A nanobody against a bacterial HMA domain-containing protein

Our target is an HMA domain-containing protein from bacteria: MKNYETVLKVTGMTCAHCAAHVTEELSALAGTEKVTVDLRPEGTSSVSVISSRQPGDQELREAVAEAGSYTVTDIIR

Our starting nanobody, numbered straight along the chain, is: QVQLQESGGGLVQPGGSLRLSCAASGFTISNYLLGWFRQAPGKEREFVAASFWAMGETNYADSVKGRFTISTDNAKNTVYLQMNSLNSGDTAVYYCAALGVTVGGGDPSGRDNYWGQGTQVTVSS

Co-folded model of the target and the binder:
């Protein structure tokens, strides 16, 4: 089984709509199997992306930018 | 077995109203971010409404704000979408979802995102 896990550290996600949008945009990336979010409204949230291919840094940042004005502070592989 | 099942879709005239229901089994809806999404033919799936009990929030897409209302009945483990003042732009398959989101250091591992099979809403004159 070839599954990759990529964790995004994201600031600025303060609400349910934020988490739902980020989940949808990341789920739309090719190869994405599962997206989960630990929402920390006043700090850094963690977004886990499980996928069949390793997503690139730019496509991850662009997907988050489509969801809103959030900042990806780290991408962990 | 975990399941979301939508109902309440159908054919309605412009200006009409429908209430969609999404019954959950195998989990308690109050522990999830609950959402409605829709997909019209040839278009990408778009966000409609969300309710997240853990934060006491509801949110709506601008295109439905003021016309649609998301609500829950925890005793029936069911989430609803009340749709008023419908127009042809609202024609789509509507999906309910329970998304694996935790707040404040909760452990989302072991949670999945669950989606219903969808219910068709058609607005025609």
């Amino acid at each position: 089984m070839k599954n990759y896990e990529t964790v995004l550290k994201v600031t600025g996600m303060t609400c349910a709509h934020c988490a739902a949008h980020v989940t949808e945009e990341l789920s739309a990336l090719a190869g994405t199997e599962k997206v989960t979010v630990d929402l920390r409204p006043e700090g850094t949230s963690s977004v886990s992306v499980i996928s069949s291919r390793q997503p690139g840094d730019q496509e991850l940042r662009e997907a988050v930018a489509e969801a809103g004005s959030y900042t990806v502070t780290d991408i962990i592989r | 077995q975990v399941q979301l099942q939508e109902s309440g879709g159908g054919l309605v005239q412009p200006g009409g109203s429908l209430r969609l229901s999404c019954a959950a089994s195998g989990f308690t809806i109050s522990n999830y971010l609950l959402g409605w999404f829709r997909q019209a033919p040839g278009k990408e799936r778009e966000f409609v409404a969300a309710s997240f009990w853990a934060m006491g929030e509801t949110n709506y897409a601008d295109s439905v704000k003021g016309r649609f209302t998301i609500s829950t009945d925890n005793a029936k483990n069911t989430v609803y979408l009340q749709m008023n003042s419908l127009n042809s732009g609202d024609t789509a398959v509507y999906y309910c979802a329970a998304l694996g989101v935790t707040v404040g250091g909760g452990d989302p591992s072991g949670r999945d995102n669950y989606w219903g099979q969808g219910t068709q809403v058609t607005v025609s004159s």

Every structure and outcome here comes from computer prediction, and none has been measured.

1. We begin with G100A, in the binder's CDR3 loop. The starting design, our first baseline, has no reliable placement on the target, so we cannot say what the glycine touches. The variant's predicted grip is tighter than before. A100 rests against target T36 and forms a backbone-to-backbone hydrogen bond with target V37. Alanine is less flexible than glycine, which probably helps the loop line up along this target strand. This becomes the baseline.

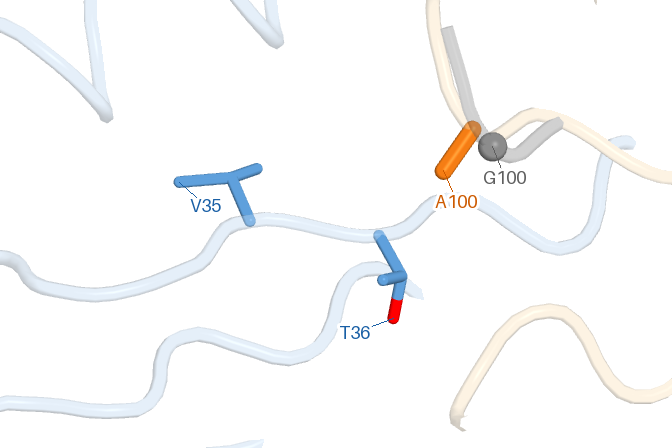
G100A beside target V35 and T36, with the old side chain in gray, the new in orange and target residues in blue. Each close-up shows one of several predicted models, with close polar atoms joined by dashes; the text counts only contacts that most of the models share.

2. Next is M55L in CDR2, where methionine touches target L39 and P41. Computed against the baseline, the outcome is about flat for binding. Leucine leans on target C15 instead, apparently trading one hydrophobic contact for another of similar worth. We keep methionine.

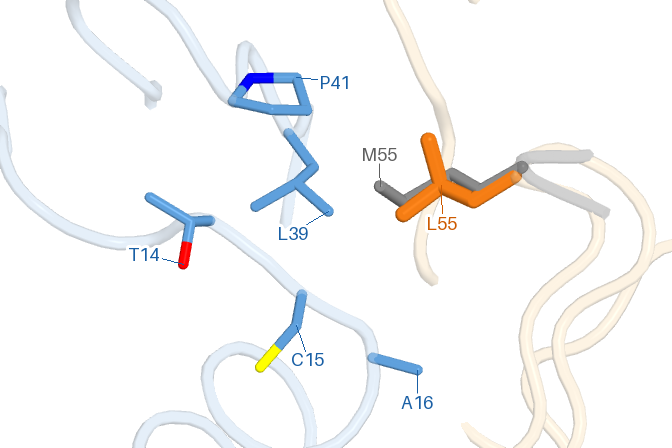
M55L with target C15, L39 and P41.

3. P108L replaces a CDR3 proline that lies against target T36. This variant is predicted to perform on par with the baseline. Leucine reaches both T36 and V37 on the target, but binder S109 loses its backbone hydrogen bond to target K34. The gain and loss may cancel, and proline stays.

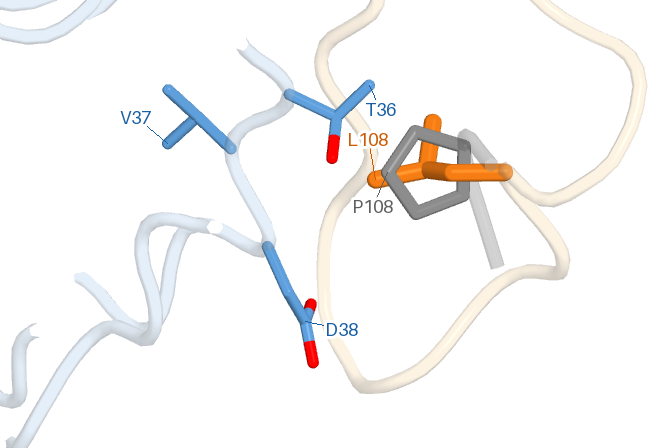
P108L with target T36, V37 and D38.

4. Now take G104N in CDR3, where the glycine's backbone hydrogen-bonds to target D38 and to the backbone of target L39. The modelled hold on the target gets tighter. Asparagine keeps both bonds; elsewhere, binder L33 meets target A20 and binder T102 loses a hydrogen bond to target D38. These contacts don't clearly explain the gain, though a less flexible loop could. We carry G104N forward.

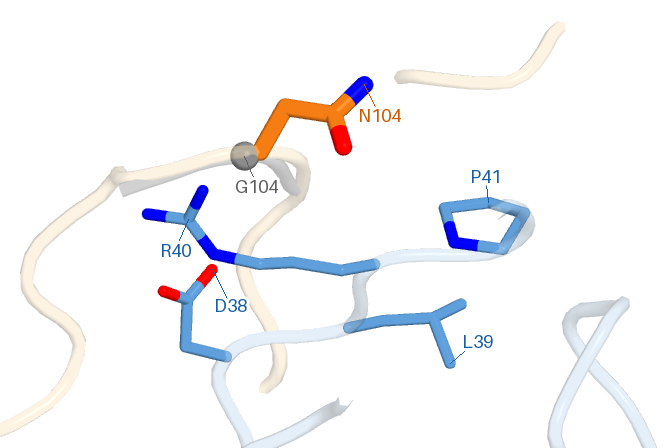
G104N with target D38, L39, R40 and P41.

5. L99I changes a CDR3 leucine that sits against A20 and T23 on the target's helix. The predicted grip is looser than before. Isoleucine touches the same pair, and binder T102 regains its bond to target D38, but binder A100 loses both its contact with target T36 and its backbone bond with target V37. Branching so close to the backbone may disturb the pairing next door. Leucine stays.

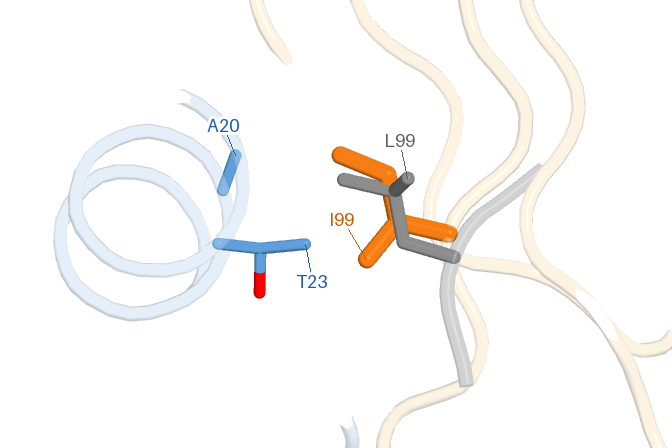
L99I with target A20 and T23.

6. V103F enlarges a CDR3 valine that only grazes target D38, L39 and P41. The computed outcome for binding is roughly level with the baseline. The ring settles on target P41, binder F52 reaches target L39, and binder T102 bonds to target D38, while binder L33 leaves target A20. The rearrangement seems to bring little net benefit, so the baseline stands.

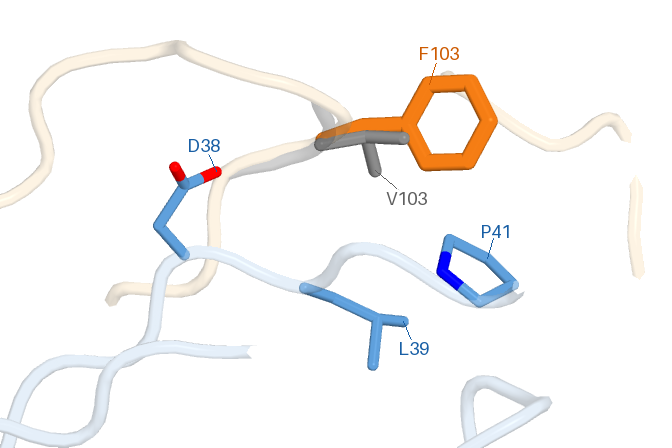
V103F with target D38, L39 and P41.

7. N113V replaces a CDR3 asparagine that hydrogen-bonds to the backbone of target V35. This variant is predicted to perform far worse than the baseline, and it can no longer be placed reliably on the target. Valine's side chain cannot form hydrogen bonds, so a polar anchor on the target strand is probably lost. We keep N113.

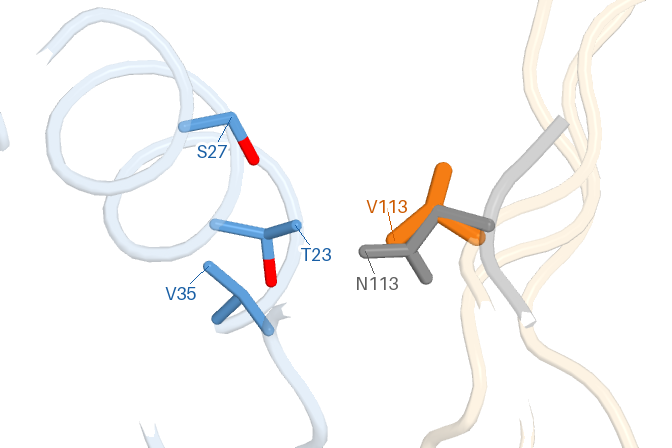
N113V with target T23, S27 and V35.

8. Consider M55L+V103P+N104G. In CDR2, M55 touches target L39 and P41; in CDR3, V103 brushes target D38, L39 and P41, and the N104 backbone bonds to target D38 and L39. The modelled hold loosens. L55 keeps only P41, P103 skims D38 and L39, and G104 keeps only the L39 bond. Binder R45 gains a salt bridge with target E24, and binder V101 meets target L39. Proline followed by glycine may unsettle the loop, but we cannot isolate a cause. None of these edits is kept.

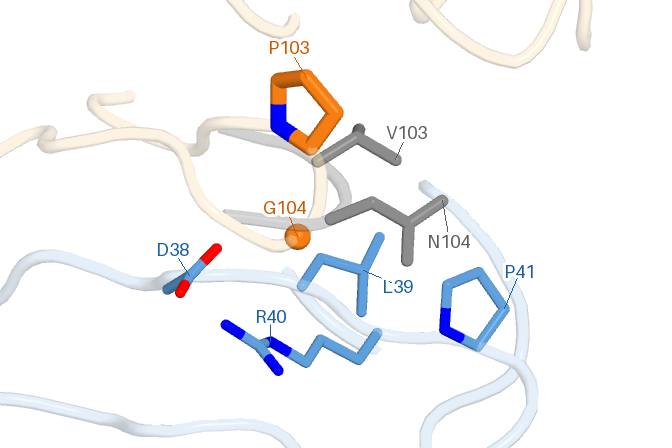
N104G and V103P with target D38, L39, R40 and P41.

9. V103F+P108I+R111L lies wholly in CDR3. V103 grazes target D38, L39 and P41, P108 currently touches target T36 and V37, and the R111 backbone bonds to target K34. The variant is predicted to outperform the baseline. F103 lies on P41, I108 lies on T36, and L111 retains the backbone bond. Binder F47 picks up target A20 as binder L33 leaves it, and target K34 loses its hydrogen bond with binder S109 and its salt bridge with binder D112. Hydrophobic packing, or removing a positive charge near that lysine, may help. V103F alone made little difference, so the other edits or the combination probably matter. All three enter the baseline.

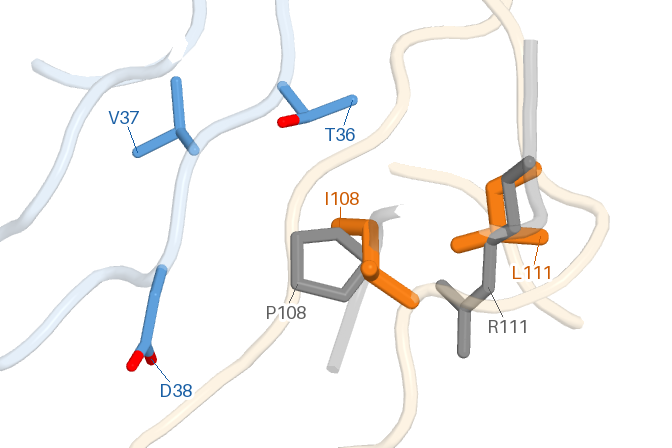
P108I and R111L with target T36, V37 and D38.

10. In L33M+A100I+N113Y, the CDR1 leucine touches target A16, the alanine touches target T36 and pairs with target V37, and the asparagine bonds to the backbone of target V35. The predicted grip is far looser than before, with no dependable binding arrangement. Losing N113 is a plausible cause, given N113V, although the other edits may contribute. The baseline is unchanged.

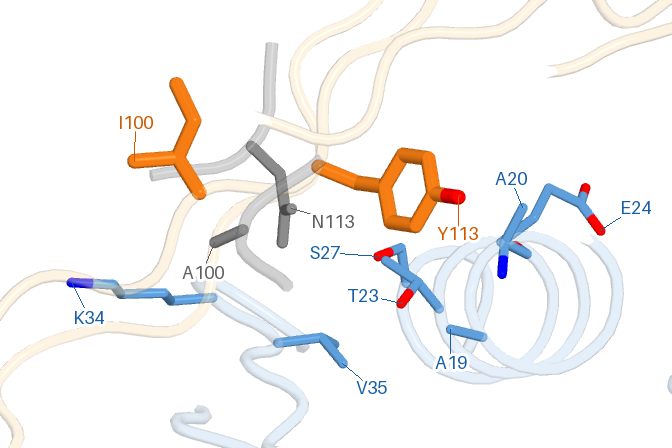
N113Y and A100I laid onto the earlier design's pose, with target T23, S27, K34 and V35.

11. A100L+I108T+L111Y changes three CDR3 residues. A100 and I108 both touch target T36, A100 pairs with target V37, and the L111 backbone bonds to target K34. The computed outcome is strongly negative for binding. L100 and Y111 preserve their predecessors' contacts, while T108 makes only glancing contact with K34 and T36. Lost hydrophobic packing at 108 or extra bulk at the other two positions might be responsible, but the contacts hardly explain so large a drop. We discard the variant.

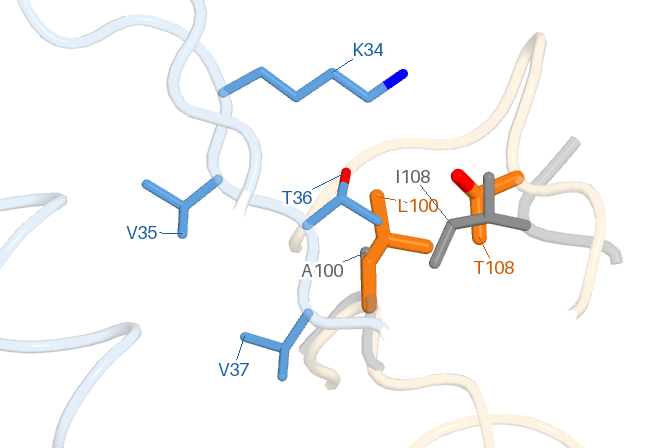
A100L and I108T with target K34, V35, T36 and V37.

12. E57T shortens a CDR2 glutamate that rests on target C15 and hydrogen-bonds to the backbone of target A16. The variant is expected to perform about as well as the baseline. Threonine only brushes A16, and binder R45 loses contact with target E24, suggesting that these interactions contribute little. Glutamate stays.

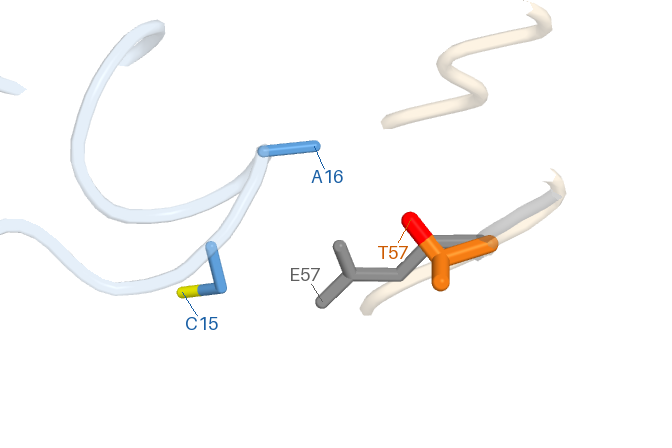
E57T with target C15 and A16.

13. F52V+N104D alters a CDR2 ring that touches target A16 and the CDR3 asparagine whose backbone bonds to target D38 and L39. The modelled hold becomes much looser, and no trustworthy placement emerges. Valine may leave a gap at the helix, or aspartate may be repelled by target D38; we cannot separate these possibilities. Neither edit is kept.

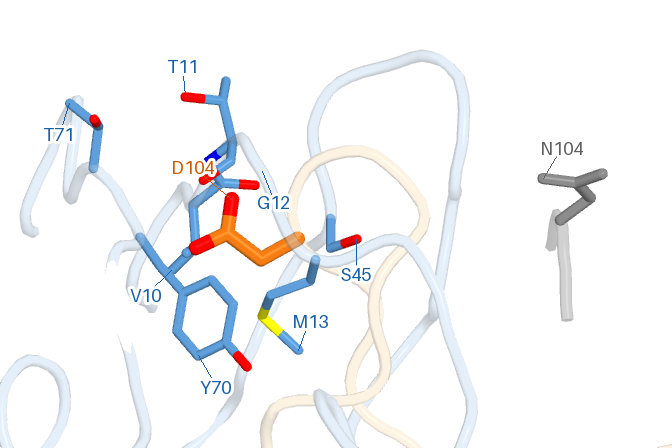
N104D laid onto the earlier design's pose, with target residues including T11, G12, M13 and Y70.

14. F52Y+V101P changes that same ring on target A16, along with a CDR3 valine that touches target A19 and V37. The predicted grip is far looser than before, again without a reliable placement. Proline removes a backbone hydrogen-bond donor and could distort the stretch that follows the target strand, while tyrosine's hydroxyl may fit poorly by the helix. Either could be responsible, and we keep the baseline.

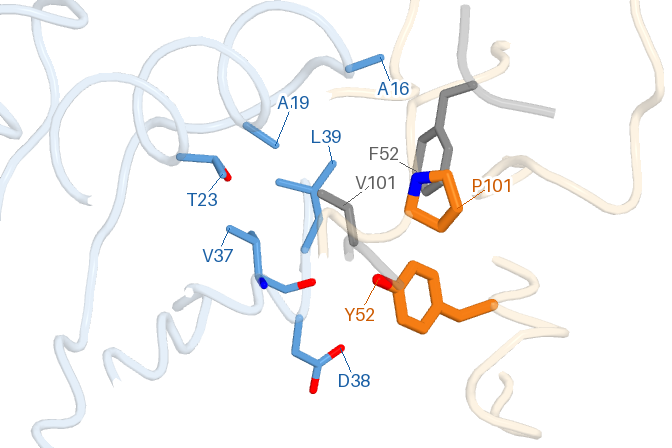
V101P and F52Y with target A16, A19, V37 and L39.

15. N31D introduces a negative charge in CDR1, at a position with no consistent target contact. The computed outcome is essentially flat for binding. Aspartate finds no lasting partner either, which probably explains the result. N31 stays.

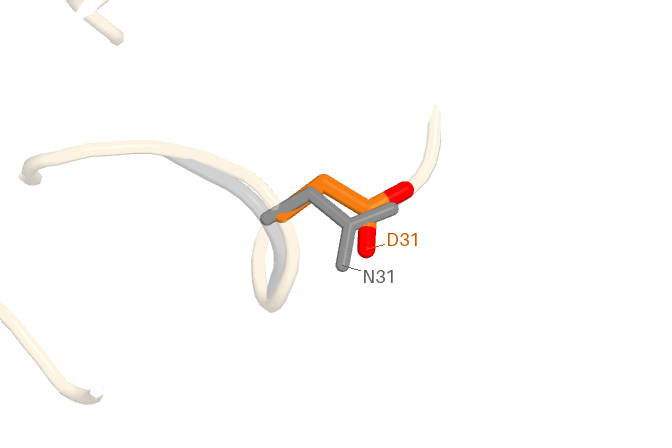
N31D, with no target residue near enough to draw.

16. In W53A+E57S+N104G, the CDR2 tryptophan has no regular target partner, the glutamate engages target C15 and A16, and the asparagine's backbone bonds to target D38 and L39. The variant is predicted to perform worse than the baseline. A53 has no regular partner either, S57 just skims A16, and G104 keeps only the L39 bond, although binder T102 gains one to target D38. Since G104N helped and shortening E57 was tolerated, the return to glycine is a reasonable suspect, though unproven. The baseline stands.

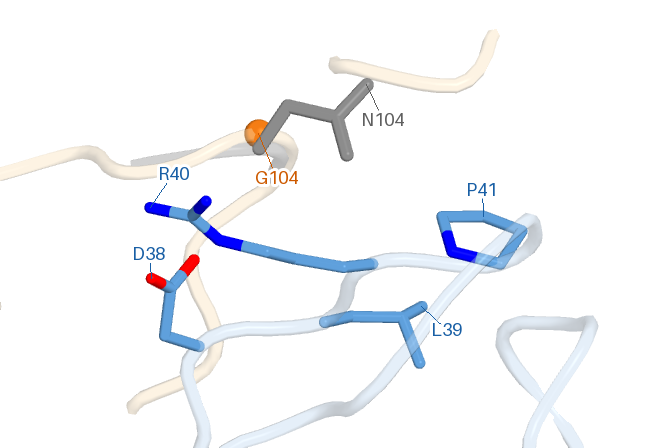
N104G with target D38, L39, R40 and P41.

17. L34M+W53E changes one residue in CDR1 and one in CDR2, neither in sustained contact with the target. The modelled hold gets tighter. Neither new residue makes sustained contact. Elsewhere, binder E44 is no longer close to the like-charged target E66, while packing is lost between binder F37 and target A20, and between binder R45 and target E24. Reduced repulsion may help, but the contacts don't show how either edit would bring that about. We keep both.

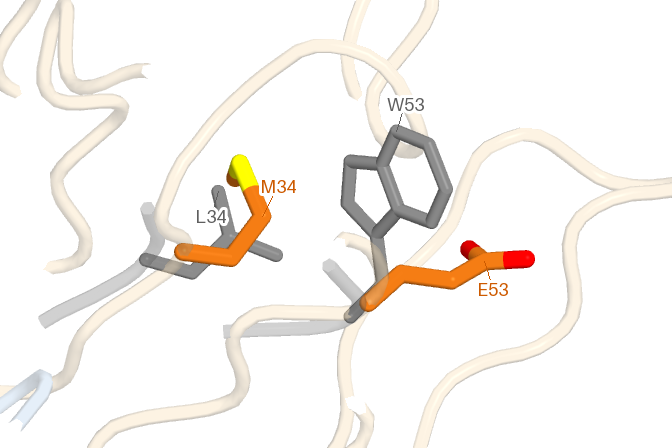
L34M and W53E, with no target residue near enough to draw.

The best design is therefore L34M+W53E+G100A+V103F+G104N+P108I+R111L. It is predicted to bind far better than the start, although confidence in its interface is only moderate. Its sequence is: QVQLQESGGGLVQPGGSLRLSCAASGFTISNYLMGWFRQAPGKEREFVAASFEAMGETNYADSVKGRFTISTDNAKNTVYLQMNSLNSGDTAVYYCAALAVTFNGGDISGLDNYWGQGTQVTVSS

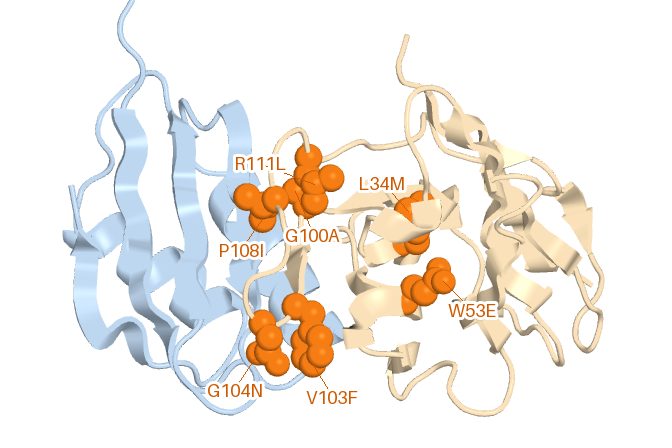
The whole final complex, with the target in pale blue, the binder in pale orange and side chains that differ from the start as orange spheres.

So what does this target want? The predictions favor a CDR3 that runs along the target strand from K34 to L39. Binder A100, T102 and N104 pair backbone to backbone with target V37 and L39, while binder G105, L111 and N113 add hydrogen bonds to target D38, K34 and V35, respectively. The clearest preferences, each supported by a single edit, are leucine over isoleucine at binder position 99, alanine over glycine at 100, asparagine over glycine at 104, and a hydrogen-bonding asparagine over valine at 113.

Around that pairing, the predictions favor hydrophobic packing. Binder L33, F52, L99 and V101 cover the target helix's alanines A16, A19 and A20, binder F103 meets target P41, and binder I108 meets target T36. The binder's framework adds a salt bridge from R45 to target E24. Remember that binder F103, I108 and L111 show a benefit only as a group, as do M34 and E53, while positions 31, 55 and 57 tolerate the single edits tried.

The predictions argue against glycine at binder positions 100 and 104, and against giving up N113. More tentatively, because these edits come in combinations, they disfavor bulk at 100, proline at 101 or 103, aspartate at 104, threonine at 108, tyrosine at 111 and replacing F52.